The target was the PpiC domain of the chaperone SurA from Idiomarina loihiensis: VQEVKARHILIKPSVILSDNKAKEMLNKYREQIASGEKTFAELAREHSADPGSASRGGDLGWARPNKYAPEFKQKVESIEQDTISEPFSTQFGWHIVEVTG

The starting binder was an 81-residue minibinder: ESEEEREERYARALERFVAALERDDDEGMERVLREVARRDGRLSPRAERELLEELREAPTRAIKVNLFKLFLDYLEEEARR

Computed backbone of the complex, before any changes:
Amino acid sequence: VQEVKARHILIKPSVILSDNKAKEMLNKYREQIASGEKTFAELAREHSADPGSASRGGDLGWARPNKYAPEFKQKVESIEQDTISEPFSTQFGWHIVEVTG
Amino acid sequence: ESEEEREERYARALERFVAALERDDDEGMERVLREVARRDGRLSPRAERELLEELREAPTRAIKVNLFKLFLDYLEEEARR
């Protein structure tokens, strides 16, 4: 019943991009955000493979977590607001997520 | 082909890709990608097809450029094996 506001960056592994490289990229983005070199929104626009949110800085808007893939739902429900998760995987690829509301 | 010649070829390919992107020339972008992939011979036909689909589905210009750069990085890593 409760909605959360979240944003994320998705990196899809492929023949040219391994699971390990995807995780490495996402951890690099976390470091860049933490240092102030880049914003979450900039990195989402530049790198996220999610066509539904990339141009909006990764913003998924308000949604009930039940609509998300199980691993994403679990992460959104467990992470502290305004904290960026460690990389985690779903059937869509690798993500980092932040609950902003 | 020397390492220097390969790097120059990739730099020109990136320039051509960006030029096609700036013209909104989808076919041109795909042509550049195919030409590089086939010259290097490091992708199966299925992998090439999947990469072209990713390019078509990329939601922004920046992501299309970064996808092409990742592709070139992959080829460079493979050449060093």

The site had two parts. In one, the target's greasy loop residues Val15, Ile16 and Leu17, with nearby Met25, met the binder's helix 3 (Ala47, Leu51) and helix 4 (Leu70, Phe71, Tyr74). In the other, the target's stretch from Arg45 to Ser55 met a binder loop (Pro59, Thr60) and the start of helix 4 (Ala62, Ile63, Asn66).

All structures and mutation effects were inferred from computer predictions, not measured. Each design was made from and compared with the working design, meaning the best one so far.

The Glu54Leu and Pro59Arg mutations together spared predicted affinity for the target. Binder Glu54, in helix 3, had only grazed target Ser14, while the loop proline had rested against target Pro51 and Ala54. The mutant could not be placed reliably, so its contacts were unknown, and the starting binder remained the working design.

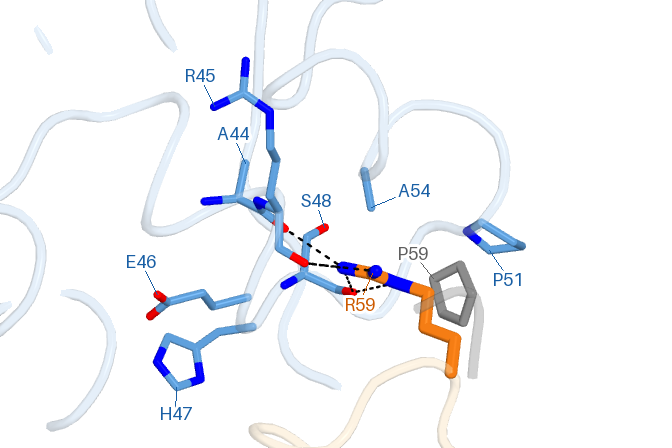
Pro59Arg, with the old side chain in gray, the new one in orange, and target residues including Arg45, Pro51 and Ala54 in blue. Throughout, dashed lines are the polar contacts of just the one model drawn; the text counts only contacts that most of the models share.

With Asp73Glu, the binder was predicted to bind as before. Neither acid at this helix 4 position made a lasting contact, although the binder's loop slipped away from target Ala54 and Ser55. The mutation was not kept.

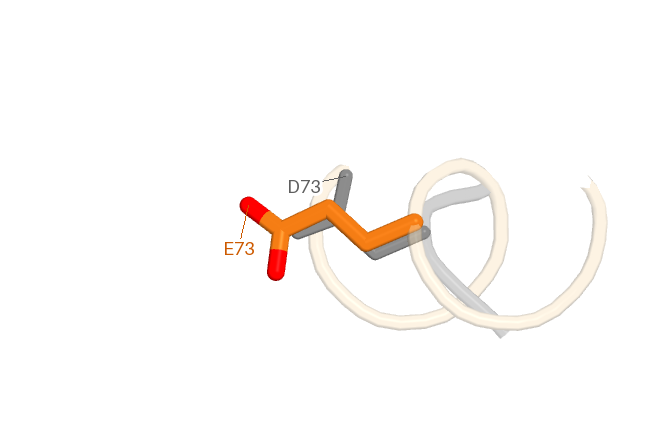
Asp73Glu, with no target residue close enough to be drawn.

The next design, Ala47Leu with Pro59Val and Leu70Trp, was a looser predicted binder and was dropped. The original residues had touched target Val15, Pro51 and Ala54, and Leu17 and Met25, respectively. With so much of the interface altered and no dependable model of the complex, no single mutation could be blamed.

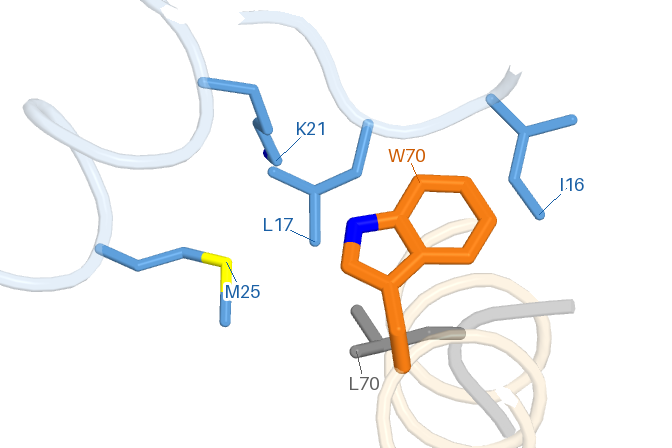
Leu70Trp beside target Ile16, Leu17, Lys21 and Met25.

A single change was then made, Ala47Trp, and predicted binding declined. The small helix 3 alanine had sat against target Val15. A bulky indole may not have fitted there, though the mutant's position was too uncertain to show a clash. Alanine stayed.

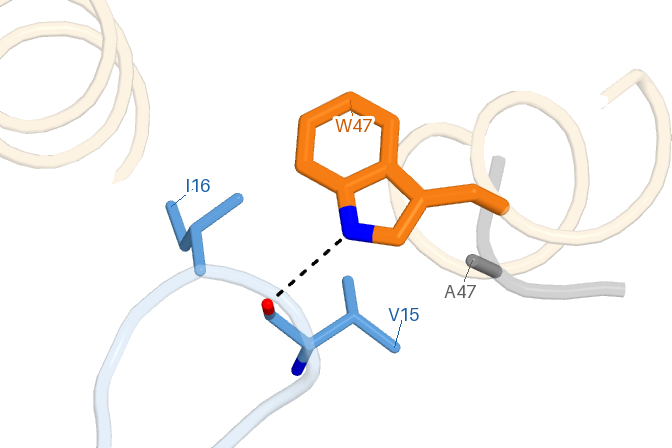
Ala47Trp beside target Val15 and Ile16.

The Leu51Val, Glu54Leu and Pro59Arg mutations boosted predicted affinity and gave a new working design. Binder Val51 kept the contact with target Ile16, and Leu54 only brushed target Ser14. Arg59 hydrogen-bonded to the target backbone at Ala44, Arg45 and Ser48, as suits a side chain rich in donors. Binder Asn66 also gained a hydrogen bond to target His47, and binder Leu67 reached target Ile16. The other two mutations had been neutral as a pair, so Leu51Val made the difference in this background, perhaps because the shorter side chain let the binder settle better around Ile16.

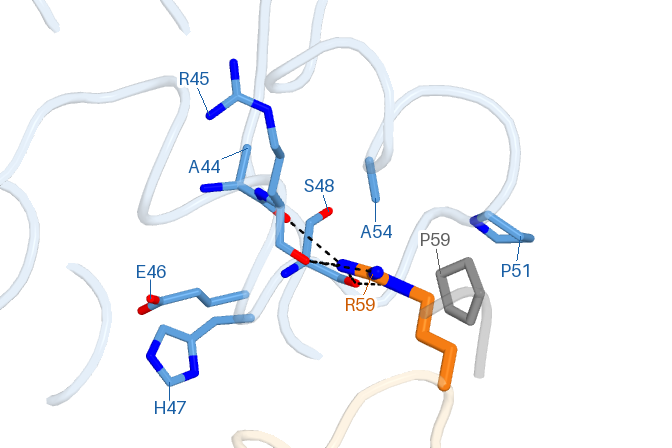
Pro59Arg among target residues including Ala44, Arg45, Ser48 and Ala54.

Carrying Asp24Gly, Ala47Gly and Asp73Glu, the binder was expected to bind about as readily as before. Its loop position 24 stayed out of contact, and glycine at 47 skimmed target Val15 as alanine now did. Glu73 formed a salt bridge with target Lys21, but the set brought no net gain and was left behind.

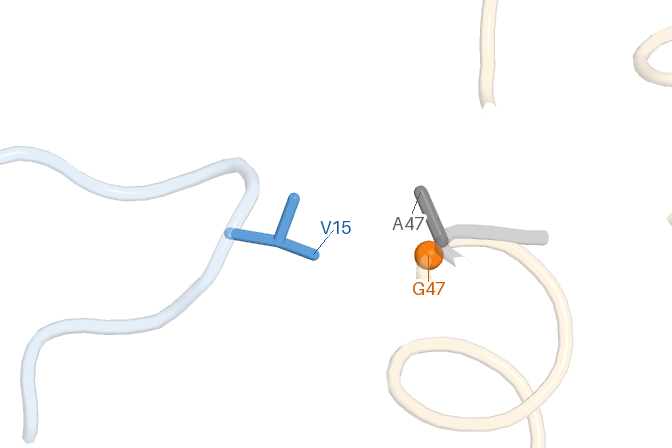
Ala47Gly beside target Val15.

Tyr10Phe and Arg46Glu were evaluated next, and the modelled binder was about as tight as the working design. These binder positions, in helices 1 and 3, had no stable contact before or after, which may explain why even a charge reversal mattered little. Neither was retained.

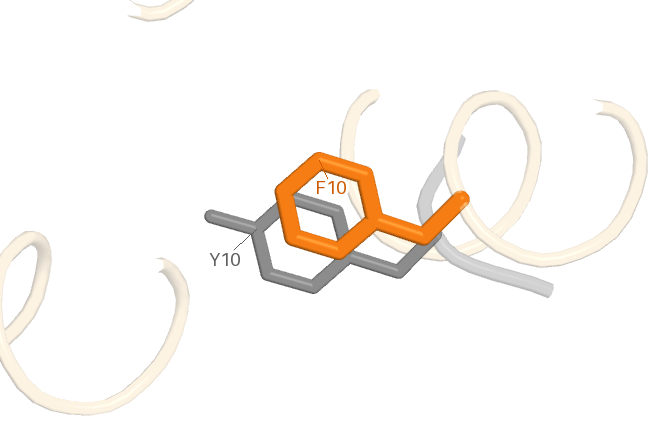
Tyr10Phe, with no target residue near enough to show.

When Leu54Ile and Phe71Trp were introduced, the outcome was a decline in predicted binding. Binder Ile54 still only grazed target Ser14, while tryptophan pressed against target Ile16, which Phe71 had by now scarcely touched. The added hydrophobic contact did not explain the loss, and the pair was discarded.

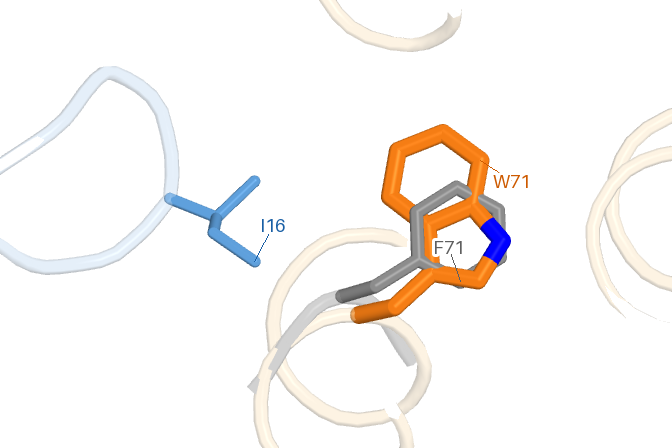
Phe71Trp beside target Ile16.

The Ile63His mutation left computed affinity about unchanged. The binder's isoleucine had lain against target His47, whereas histidine hydrogen-bonded to the backbone of target Ser48. Binder Arg59 lost its backbone hydrogen bonds, while helix 4 gained contacts with target Lys21 and Met25. Gains and losses may have cancelled, and Ile63 stayed.

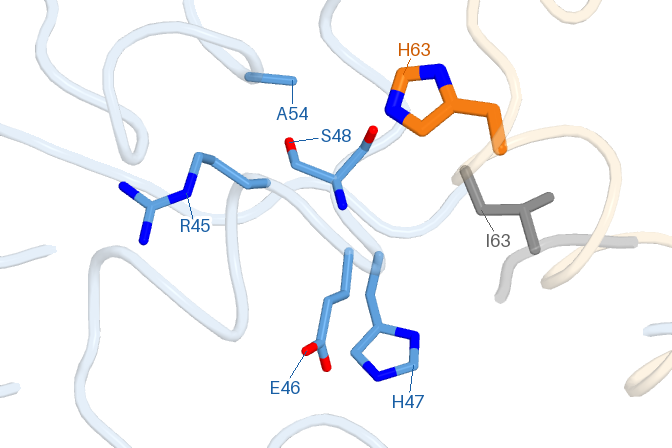
Ile63His near target Arg45, Glu46, His47, Ser48 and Ala54.

With Val51Tyr and Arg59Asn, the binder was predicted to bind far less readily. A large ring replaced the compact valine against target Ile16, and a short amide replaced the arginine that had reached the target backbone. Crowding at Ile16 was a plausible cause, but the mutations were not separated and no trustworthy arrangement emerged. Both were rejected.

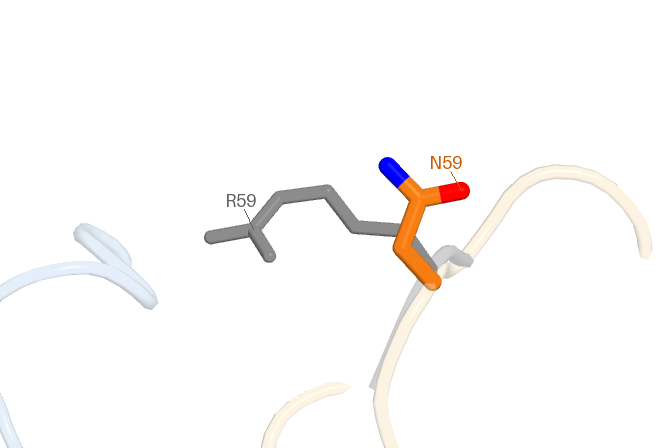
Arg59Asn, with the old binder laid onto the new pose and no target residue close enough to be drawn.

A design combining Val51Glu, Arg59Tyr and Ile63His was a far looser predicted binder and was set aside. Its contacts could not be assigned with confidence. Ile63His alone had been tolerated, so suspicion fell on the other two or on the combination. Glutamate put a charge where valine had met the hydrophobic target Ile16, and tyrosine was unlikely to reproduce arginine's hydrogen bonds.

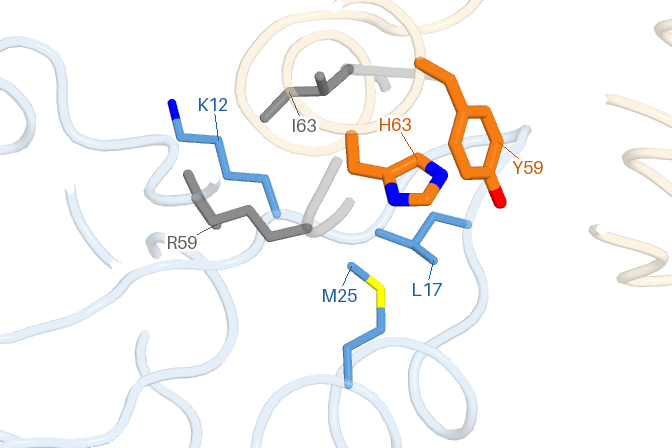
Arg59Tyr and Ile63His, with the old binder laid onto the new pose, near target Lys12, Leu17 and Met25.

Leu54Thr was made alone, and computed binding declined. Leucine had lightly touched target Ser14, and threonine made no persistent contact. So faint a contact hardly explained the result. Threonine, like the isoleucine tried earlier, branches at its beta carbon and may have suited this part of helix 3 less well. Leucine was kept.

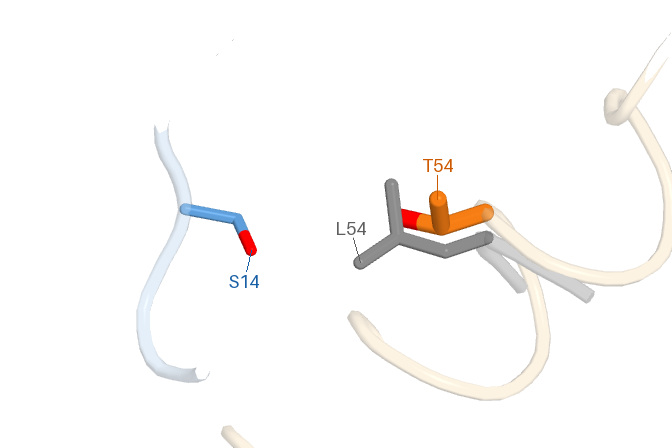
Leu54Thr beside target Ser14.

The Ala47Leu, Leu70Tyr and Tyr74Phe mutations spared predicted affinity. Binder Leu47 sat more fully on target Val15, Tyr70 kept target Leu17 while exchanging Lys21 for Met25, and Phe74 held target Ile16 without the hydroxyl. The binder shifted, however, and its Arg59 lost the backbone hydrogen bonds. The greasy patch seemed to accept these side chains without net benefit, and they were not adopted.

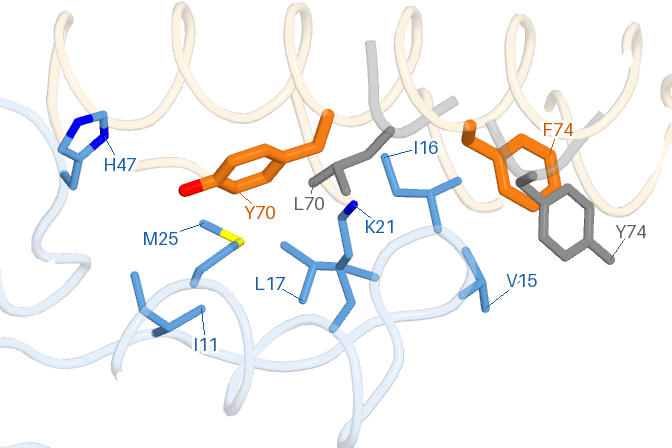
Leu70Tyr and Tyr74Phe among target residues including Ile16, Leu17, Lys21 and Met25.

Given Leu43Met and Glu77Asp, the binder was expected to bind more readily, and it became the working design. Its loop residue Leu43 had made no regular contact, whereas the flexible methionine just reached target Ile16. Binder Leu70 also gained contact with Ile16, while neither acid at position 77 in helix 4 engaged the target steadily. Better cover of Ile16 may have helped, but neither mutation could be credited alone.

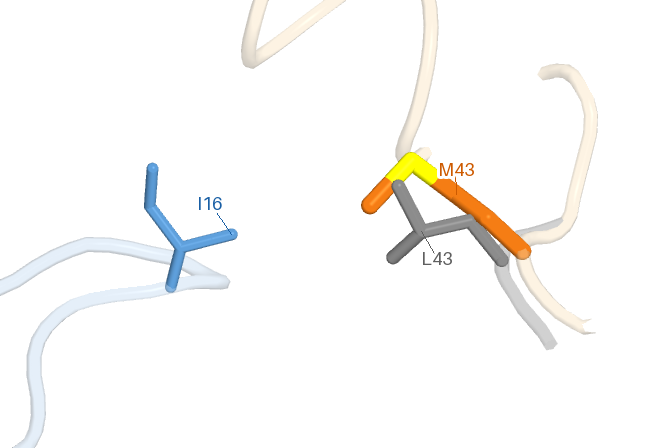
Leu43Met beside target Ile16.

Arg59Pro, a return to the starting residue, gave a slightly tighter predicted binder and was carried forward. The arginine's hydrogen bonds disappeared and the binder shifted, bringing its Pro59 and Ile63 against target Pro51. Binder Asn66 now bonded to the backbone of target His47, and binder Glu50 leaned on target Val15. A stiffer loop and nonpolar packing may have repaid the lost polar contacts.

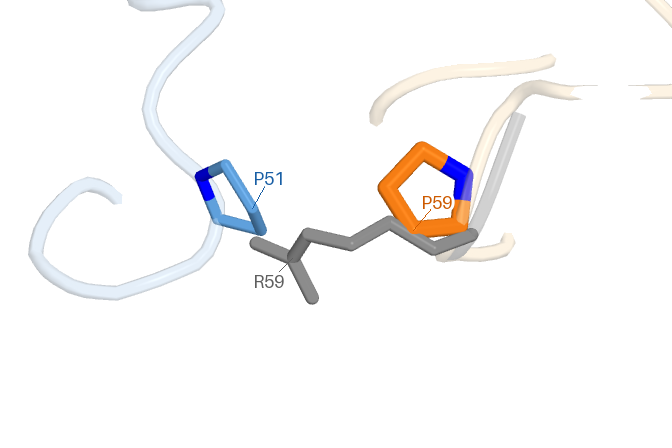
Arg59Pro beside target Pro51, with the old binder laid onto the new pose.

The binder was next changed by Glu50Ile, Phe71Asn and Tyr74Val, and predicted binding declined steeply. Glu50 had contacted target Val15, while Tyr74 had covered target Ile16 with Phe71 at its edge. Removing both rings probably stripped hydrophobic cover from Ile16, although no reliable complex was obtained and Glu50Ile could have contributed. The set was dropped.

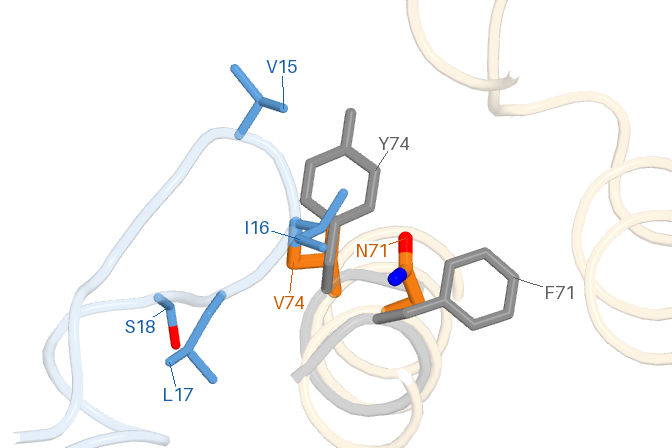
Tyr74Val and Phe71Asn near target Val15, Ile16, Leu17 and Ser18, with the old binder laid onto the new pose.

The Ile63Tyr and Asn66Leu mutations compromised predicted affinity and were not kept. Binder Tyr63 lay along target His47, Ser48 and Ala49 instead of Pro51. Leu66 touched target His47, but its side chain could not hydrogen-bond to the backbone. A salt bridge that binder Asp77 had by then formed with target Lys21 also vanished. The added packing apparently did not cover these losses.

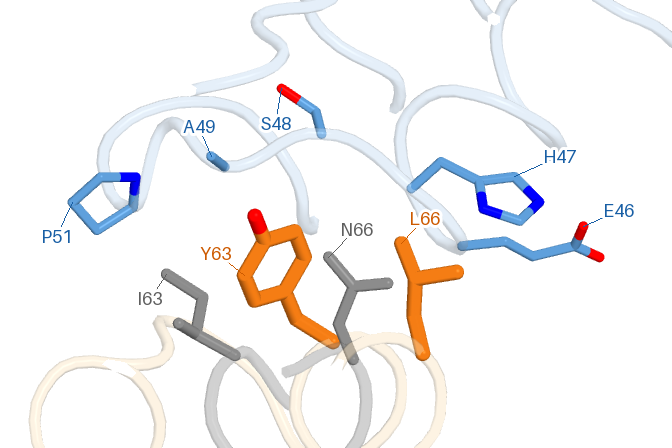
Ile63Tyr and Asn66Leu near target Glu46, His47, Ser48, Ala49 and Pro51.

The best design overall was the one produced by Arg59Pro. It differed from the start by Leu43Met, Leu51Val, Glu54Leu and Glu77Asp, and was predicted to bind far better, with moderate confidence in the modelled interface.

Its sequence was: ESEEEREERYARALERFVAALERDDDEGMERVLREVARRDGRMSPRAEREVLELLREAPTRAIKVNLFKLFLDYLEDEARR

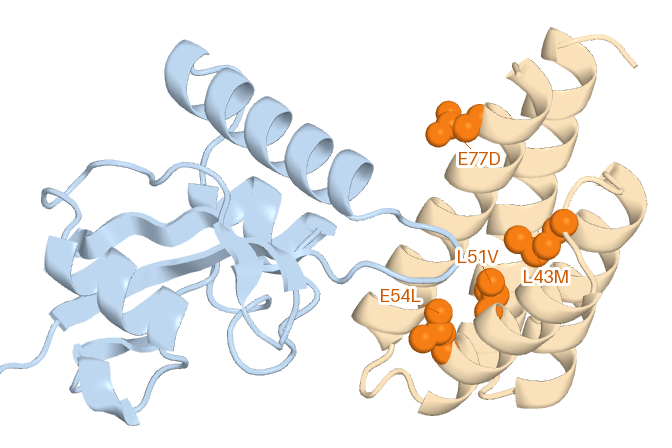
The whole final complex, with the target in pale blue, the binder in pale orange, and side chains that differ from the start as orange spheres.

Taken together, the predictions favored a well-fitted hydrophobic surface over target Val15, Ile16, Leu17 and Met25. On the binder, that meant a compact valine at 51, leucine at 70 and an aromatic ring at 74, with Glu50 resting on Val15. Leucine was preferred to threonine at 54, and Met43 and Asp77 helped as a pair, the acid eventually meeting target Lys21. Across the site, the predictions favored binder Pro59 and Ile63 against target Pro51, with arginine at 59 nearly as good, and a hydrogen-bonding Asn66 at the backbone of target His47.

The predictions argued against tryptophan at binder position 47, and against combinations that put a large or charged residue at 51, placed tryptophan at 70 or 71, removed the rings at 71 and 74, or replaced Ile63 and Asn66 with bulkier, largely nonpolar residues. Extra contacts alone often brought no predicted gain, which suggested that fit mattered more than bulk.